Side-chain replacements in a minibinder against a RidA family protein

The surface that the binder covered on its target, a RidA family protein, combined a helical region with a neighboring loop containing proline and glycine, and extended to a strand near the amino terminus. The 88-residue binder laid a four-stranded sheet across it.

Target sequence: MTGPITRINPPQLHATPGYHHITVVETGRTAYLAGQVPLDPAGELVGPGDLDTQIDQVAANVLAALNAVGAGPEHVVRTVIYVVCDGEPVLGAAWRRLNASVIGPAFTTASTLLGVTQLGFSGQLVEVDLTAALPG

Starting binder sequence: SNNPDDFVTFAQITVLPDGKAVLKMFLDSDKVDKKKLKALKKAFKKAEKDYGVTANLFDMGDGVYMVTVFANSEKDAEKVLKLVEGLQ

All structures and outcomes described here were computational predictions, and none was confirmed by experiment. Each candidate was made from the best design so far, initially the starting binder.

1. Phe58Lys replaced a ring on the binder's third strand that lay against target Ala15, Thr16 and Pro17. Binding was expected to decrease sharply relative to the starting design, which was retained. The candidate could not be placed reliably on the target, probably because a flexible, charged lysine was a poor substitute for a broad nonpolar face against this loop.

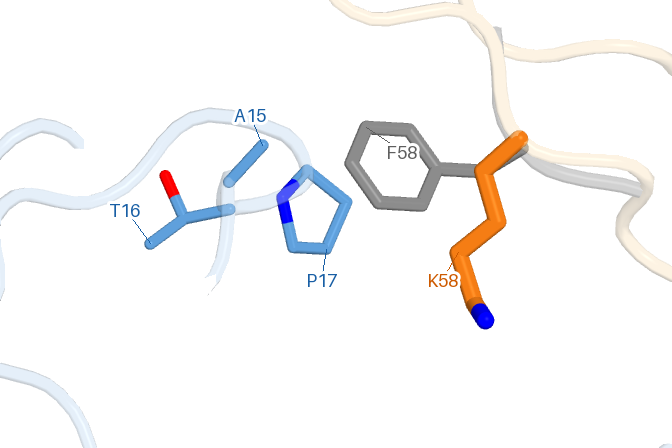
Phe58Lys is shown with the old side chain in gray, the new one in orange, and target Ala15, Thr16 and Pro17 in blue. Dashes in these pictures mark polar contacts in a single prediction; the text counts only contacts that most of the models share.

2. Leu16Ile altered a first-strand residue that touched target Arg7 and Thr108. The replacement left the predicted stability of the complex about the same and was not adopted. Isoleucine reached the same partners, while binder Pro17 gained contact with target Ile5. Either branching pattern apparently fitted here.

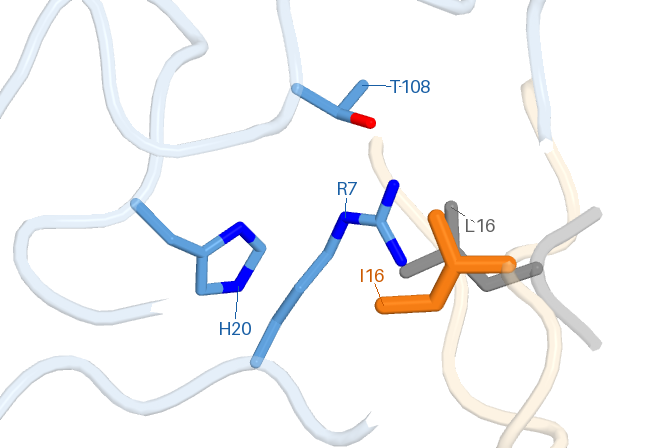
Leu16Ile is shown with target Arg7, His20 and Thr108.

3. Lys24Glu, Phe26Trp, Met60Ser and Phe70Leu came together. Binder Lys24 had hydrogen-bonded to target Asn99 and the Gly104 backbone. Binder Phe26 had rested on target Arg96 and Ala100, Met60 on target Gly92 and Arg96, and Phe70 on target Gly18 and His20. Next to the starting design, the candidate was predicted to bind far worse and was discarded. No dependable arrangement of the complex emerged. Charge reversal, crowding or lost packing could each have contributed.

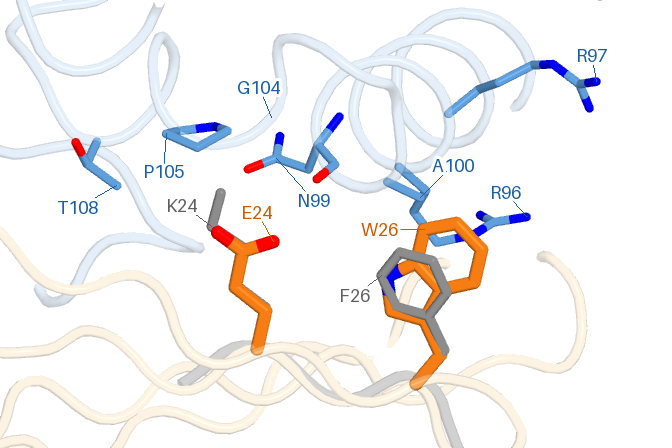
Lys24Glu and Phe26Trp are overlaid on the earlier design's pose, near target Arg96, Asn99, Ala100 and Gly104.

4. Gln12Arg and Thr54Asp changed a first-strand glutamine that only grazed target Asn99 and a third-strand threonine with no lasting target contact. Predicted binding strength was higher than for the starting design, and both were carried forward. Binder Arg12 hydrogen-bonded to the backbone of target Asn99, Ala100 and Ser101 and leaned on Pro105. Binder Lys24 moved its backbone bond from target Gly104 to Phe107 and also reached target Gly18. Since Asp54 stayed out of contact, arginine's long reach and ability to donate hydrogen bonds offered the likelier explanation, although neither replacement was tested alone.

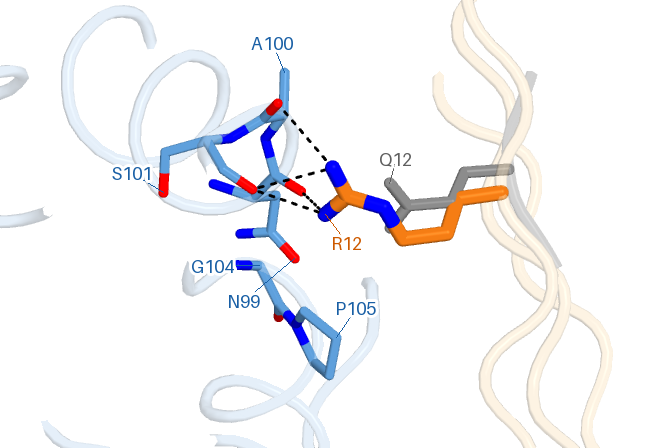
Gln12Arg is shown with target Asn99, Ala100, Ser101 and Pro105.

5. Arg12Ala, Val22Ile, Phe70Glu and Lys75Asp replaced the new arginine, a valine against target Thr108, the ring over target Gly18 and His20, and a helical lysine outside the interface. Binding was expected to decrease relative to the best design so far, so none was kept. Binder Ala12 lost the arginine's contacts, Ile22 still met target Thr108, Glu70 hydrogen-bonded to target His20, and Asp75 found no partner. The new bond may have been too little to offset the lost backbone bonds and aromatic packing.

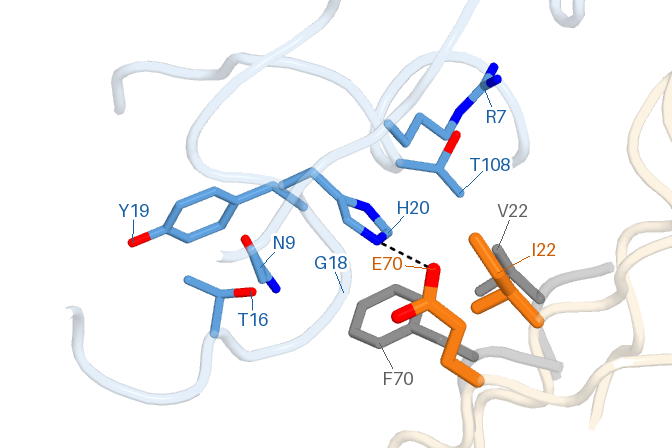
Phe70Glu and Val22Ile are shown with target Gly18, His20 and Thr108.

6. Lys24Asn, Phe58Leu, Val64Thr and Phe70Tyr changed the lysine bonded to target Asn99 and Phe107, both rings on the target loop, and a valine against target Arg96. The set was predicted to destabilize the complex greatly and was dropped. Binder Asn24 scarcely reached the target, while Leu58 retained only target Pro17 and Tyr70 only target His20. Binder Thr64 still met target Arg96. The shorter side chains at 24 and 58 were plausible causes, but their effects were not isolated.

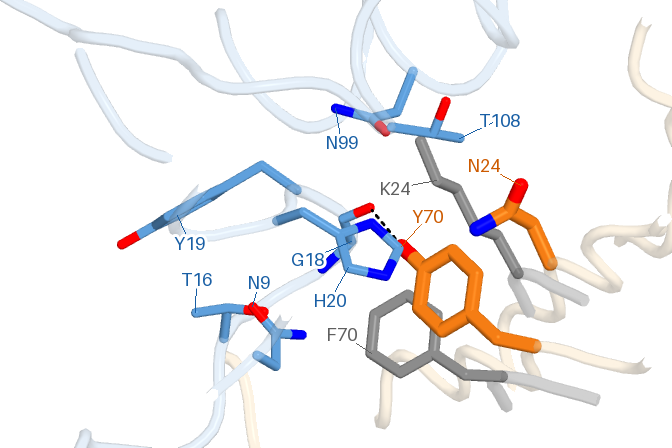
Phe70Tyr and Lys24Asn are shown with target Gly18, His20, Asn99 and Thr108.

7. Leu16Lys and Asn56Met replaced residues touching target Arg7 and Ala15, respectively. Next to the best design so far, this candidate was predicted to bind worse and was set aside. Binder Lys16 brought a positive charge close to target Arg7, and Met56 lay against target Gly18. The binder shifted, losing some contacts made by its Arg12 and Val22. Repulsion between like charges may have contributed, as may the larger methionine.

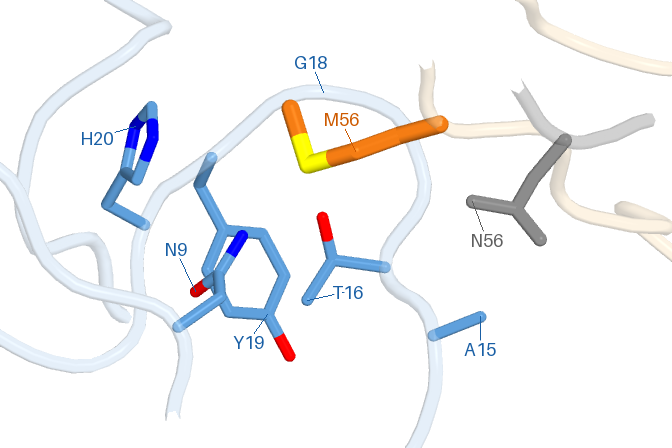
Asn56Met is shown with target Ala15, Thr16 and Gly18.

8. Arg12Asn, Thr14Ile, Gly61Gln and Asp62Met were combined. Binder Arg12 had bonded to the target backbone and, like Thr14, touched target Pro105. Both loop residues had brushed target Arg96, with Asp62 also near target Pro89. Computed binding strength was far lower than for the best design so far, which stayed in place. Without a reliable model of the complex, the loss of the arginine remained only one possible cause.

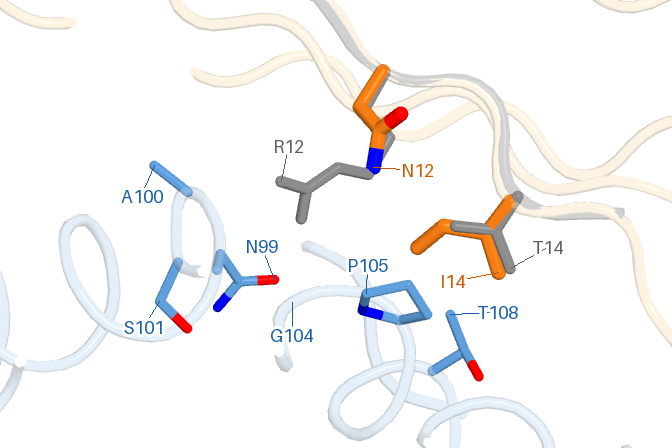
Arg12Asn and Thr14Ile are overlaid on the earlier design's pose, near target Asn99, Ala100, Ser101, Pro105 and Thr108.

9. Phe26Gln replaced a second-strand ring resting on target Arg96. Binding was expected to decrease, and phenylalanine was retained. Glutamine still touched that arginine and even hydrogen-bonded to its backbone, while binder Met66 moved from target Pro17 to Trp95 and Asn99. A flat ring probably covered this patch better than an amide, which must give up water to form a bond.

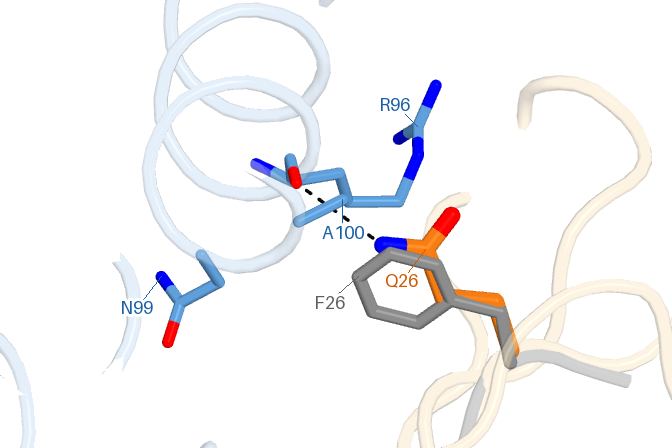
Phe26Gln is shown with target Arg96, Asn99 and Ala100.

10. Lys36Gln changed a residue in the binder's first helix with no persistent target contact. It left the modelled stability of the complex essentially unchanged and was not kept. Glutamine also made no steady contact, consistent with a position outside the interface.

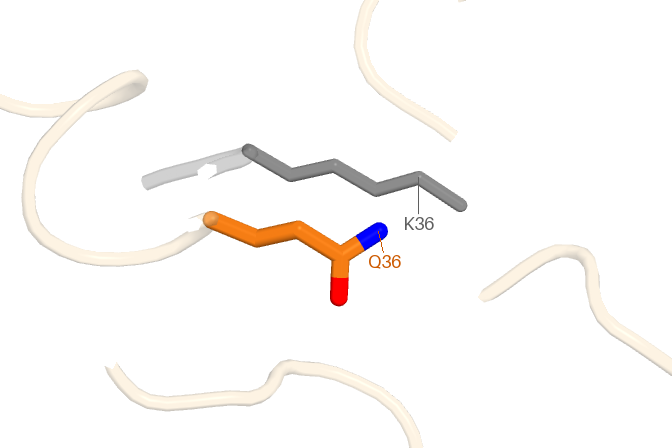
Lys36Gln is shown with no target residue near enough to draw.

11. Thr68Glu altered a fourth-strand residue lying against target Gly18. Next to the best design so far, the candidate was predicted to bind far worse and was rejected. Its placement on the target was uncertain. A longer, charged side chain may have lacked both room and access to water so close to the loop.

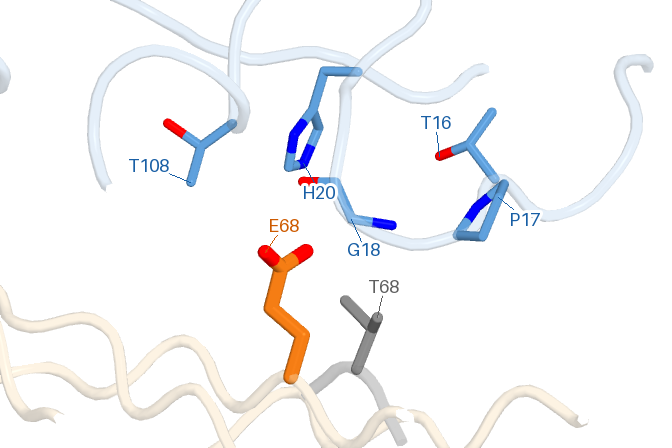
Thr68Glu is shown with target Thr16, Pro17 and Gly18.

12. Phe10Leu replaced a first-strand ring that covered target Ala100. Predicted binding strength was lower than for the best design so far, and the ring stayed. Leucine touched the same alanine, and binder Lys24 regained its bond to the target Gly104 backbone. These contacts did not explain the decline, though leucine may have covered less surface.

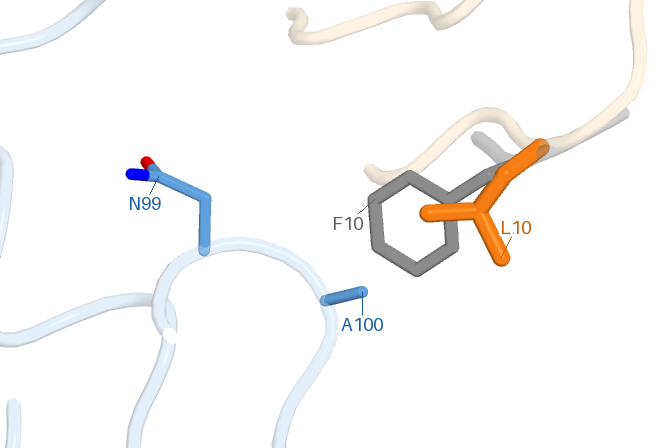
Phe10Leu is shown with target Asn99 and Ala100.

13. Thr68Ala again changed the threonine beside target Gly18. Binding was expected to increase relative to the best design so far, and the replacement was carried forward. Alanine settled against target Pro17 and binder Met66 gained contact with target Trp95, although binder Arg12 lost touch with target Pro105. Together with the glutamate result, this suggested a tight space suited to a small nonpolar group.

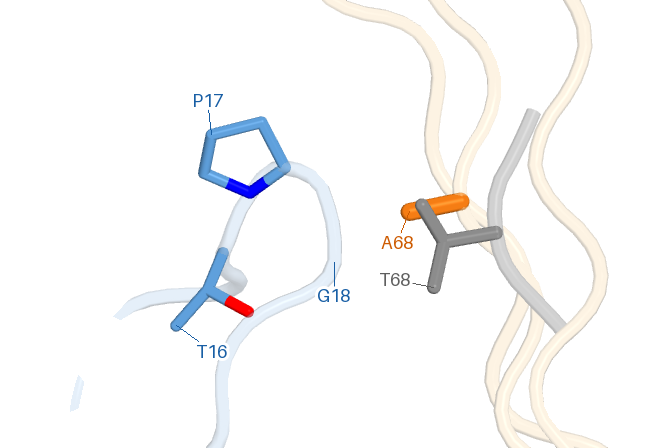
Thr68Ala is shown with target Thr16, Pro17 and Gly18.

14. Phe58Gln and Phe70Ser replaced the rings spanning target Ala15 to Pro17 and Gly18 to His20, respectively. The pair was predicted to destabilize the complex severely and was discarded. Binder Gln58 touched only target Pro17, and Ser70 hydrogen-bonded to target His20. Binder Asn56 gained a bond to the target Thr16 backbone, but polar contacts apparently could not make up for the rings' broad coverage.

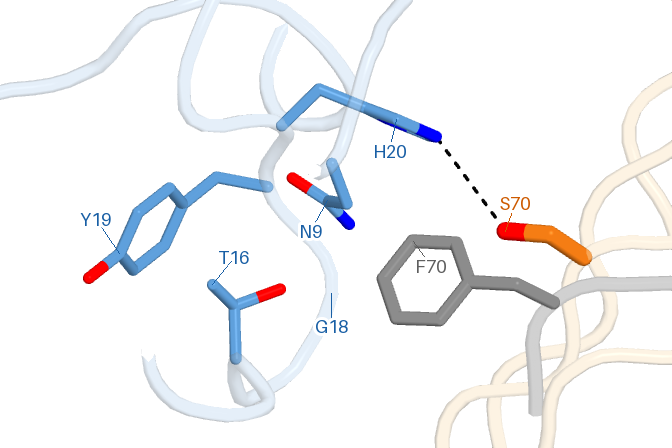
Phe70Ser is shown with target Gly18, Tyr19 and His20.

15. Val8Ile, Pro17Gln, Asp18Asn and Met60Leu all fell in binder loops. Val8 and Asp18 had lacked steady target contacts, Pro17 had grazed target Arg7, and Met60 had lain against target Gly92 and Trp95. Next to the best design so far, the candidate was predicted to bind better, and all four were kept. Binder Gln17 hydrogen-bonded to the target Ile5 backbone and Leu60 rested on target Arg96, while Ile8 and Asn18 remained unengaged. The new bond or the altered packing may have helped, but no single replacement could be credited.

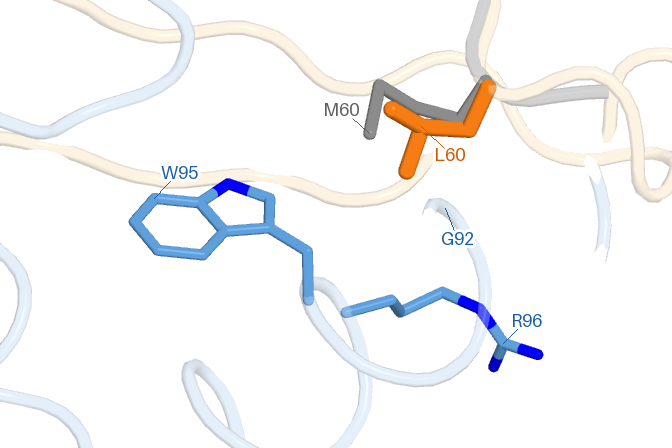
Met60Leu is shown with target Gly92, Trp95 and Arg96.

16. Lys24Met and Leu60Ala replaced the lysine bonded to target Asn99 and Phe107 and the leucine on target Arg96. Modelled binding strength was lower than for the best design so far, and neither was adopted. Both new side chains only skimmed the target, and binder Phe26 lost contact with target Ala100. The likely costs were the lysine's hydrogen bonds, the leucine's packing, or both.

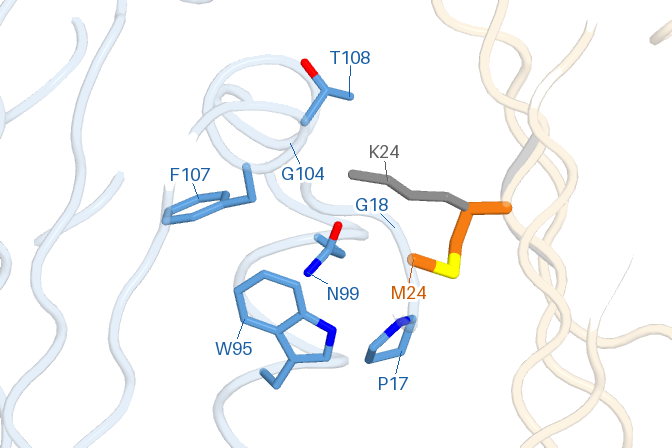
Lys24Met is shown with target Gly18, Trp95, Asn99 and Phe107.

The best design overall was candidate 15, which carried Val8Ile, Gln12Arg, Pro17Gln, Asp18Asn, Thr54Asp, Met60Leu and Thr68Ala. It was predicted to bind far better than the starting design, and its interface was modelled with confidence.

Final binder sequence: SNNPDDFITFARITVLQNGKAVLKMFLDSDKVDKKKLKALKKAFKKAEKDYGVDANLFDLGDGVYMVAVFANSEKDAEKVLKLVEGLQ

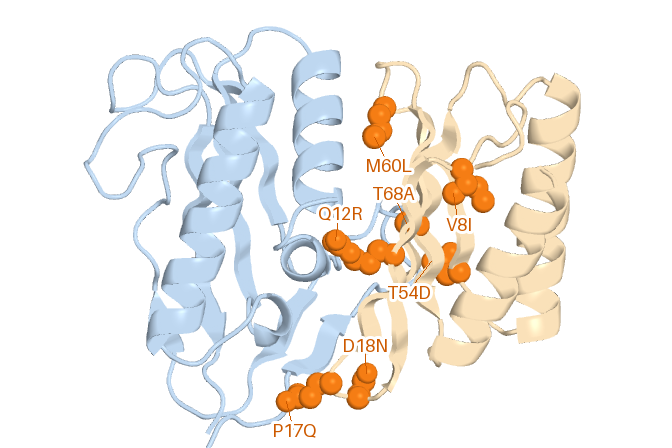
The final complex is shown with the target in pale blue, the binder in pale orange, and side chains that differ from the start as orange spheres.

Over the target loop from Ala15 to His20, the predictions favored phenylalanines at binder positions 58 and 70, with a small alanine at 68. Against the target helix bearing Trp95, Arg96 and Ala100, they favored rings at binder positions 10 and 26, accompanied by nonpolar side chains at 60, 64 and 66 and a salt bridge from binder Asp62 to target Arg96. Long hydrogen-bond donors, binder Arg12 and Lys24, suited target Asn99 and the nearby backbone. At the edge, leucine or isoleucine served at binder position 16, and Gln17 reached the target strand. The preferences at 10, 26, 58 and 68 rested on single replacements, whereas those at 12, 17, 24, 60 and 70 were inferred from combinations. The predictions argued against lysine at 58, glutamate at 68, trading the interface rings for smaller or polar groups and, less certainly, placing a positive charge beside target Arg7.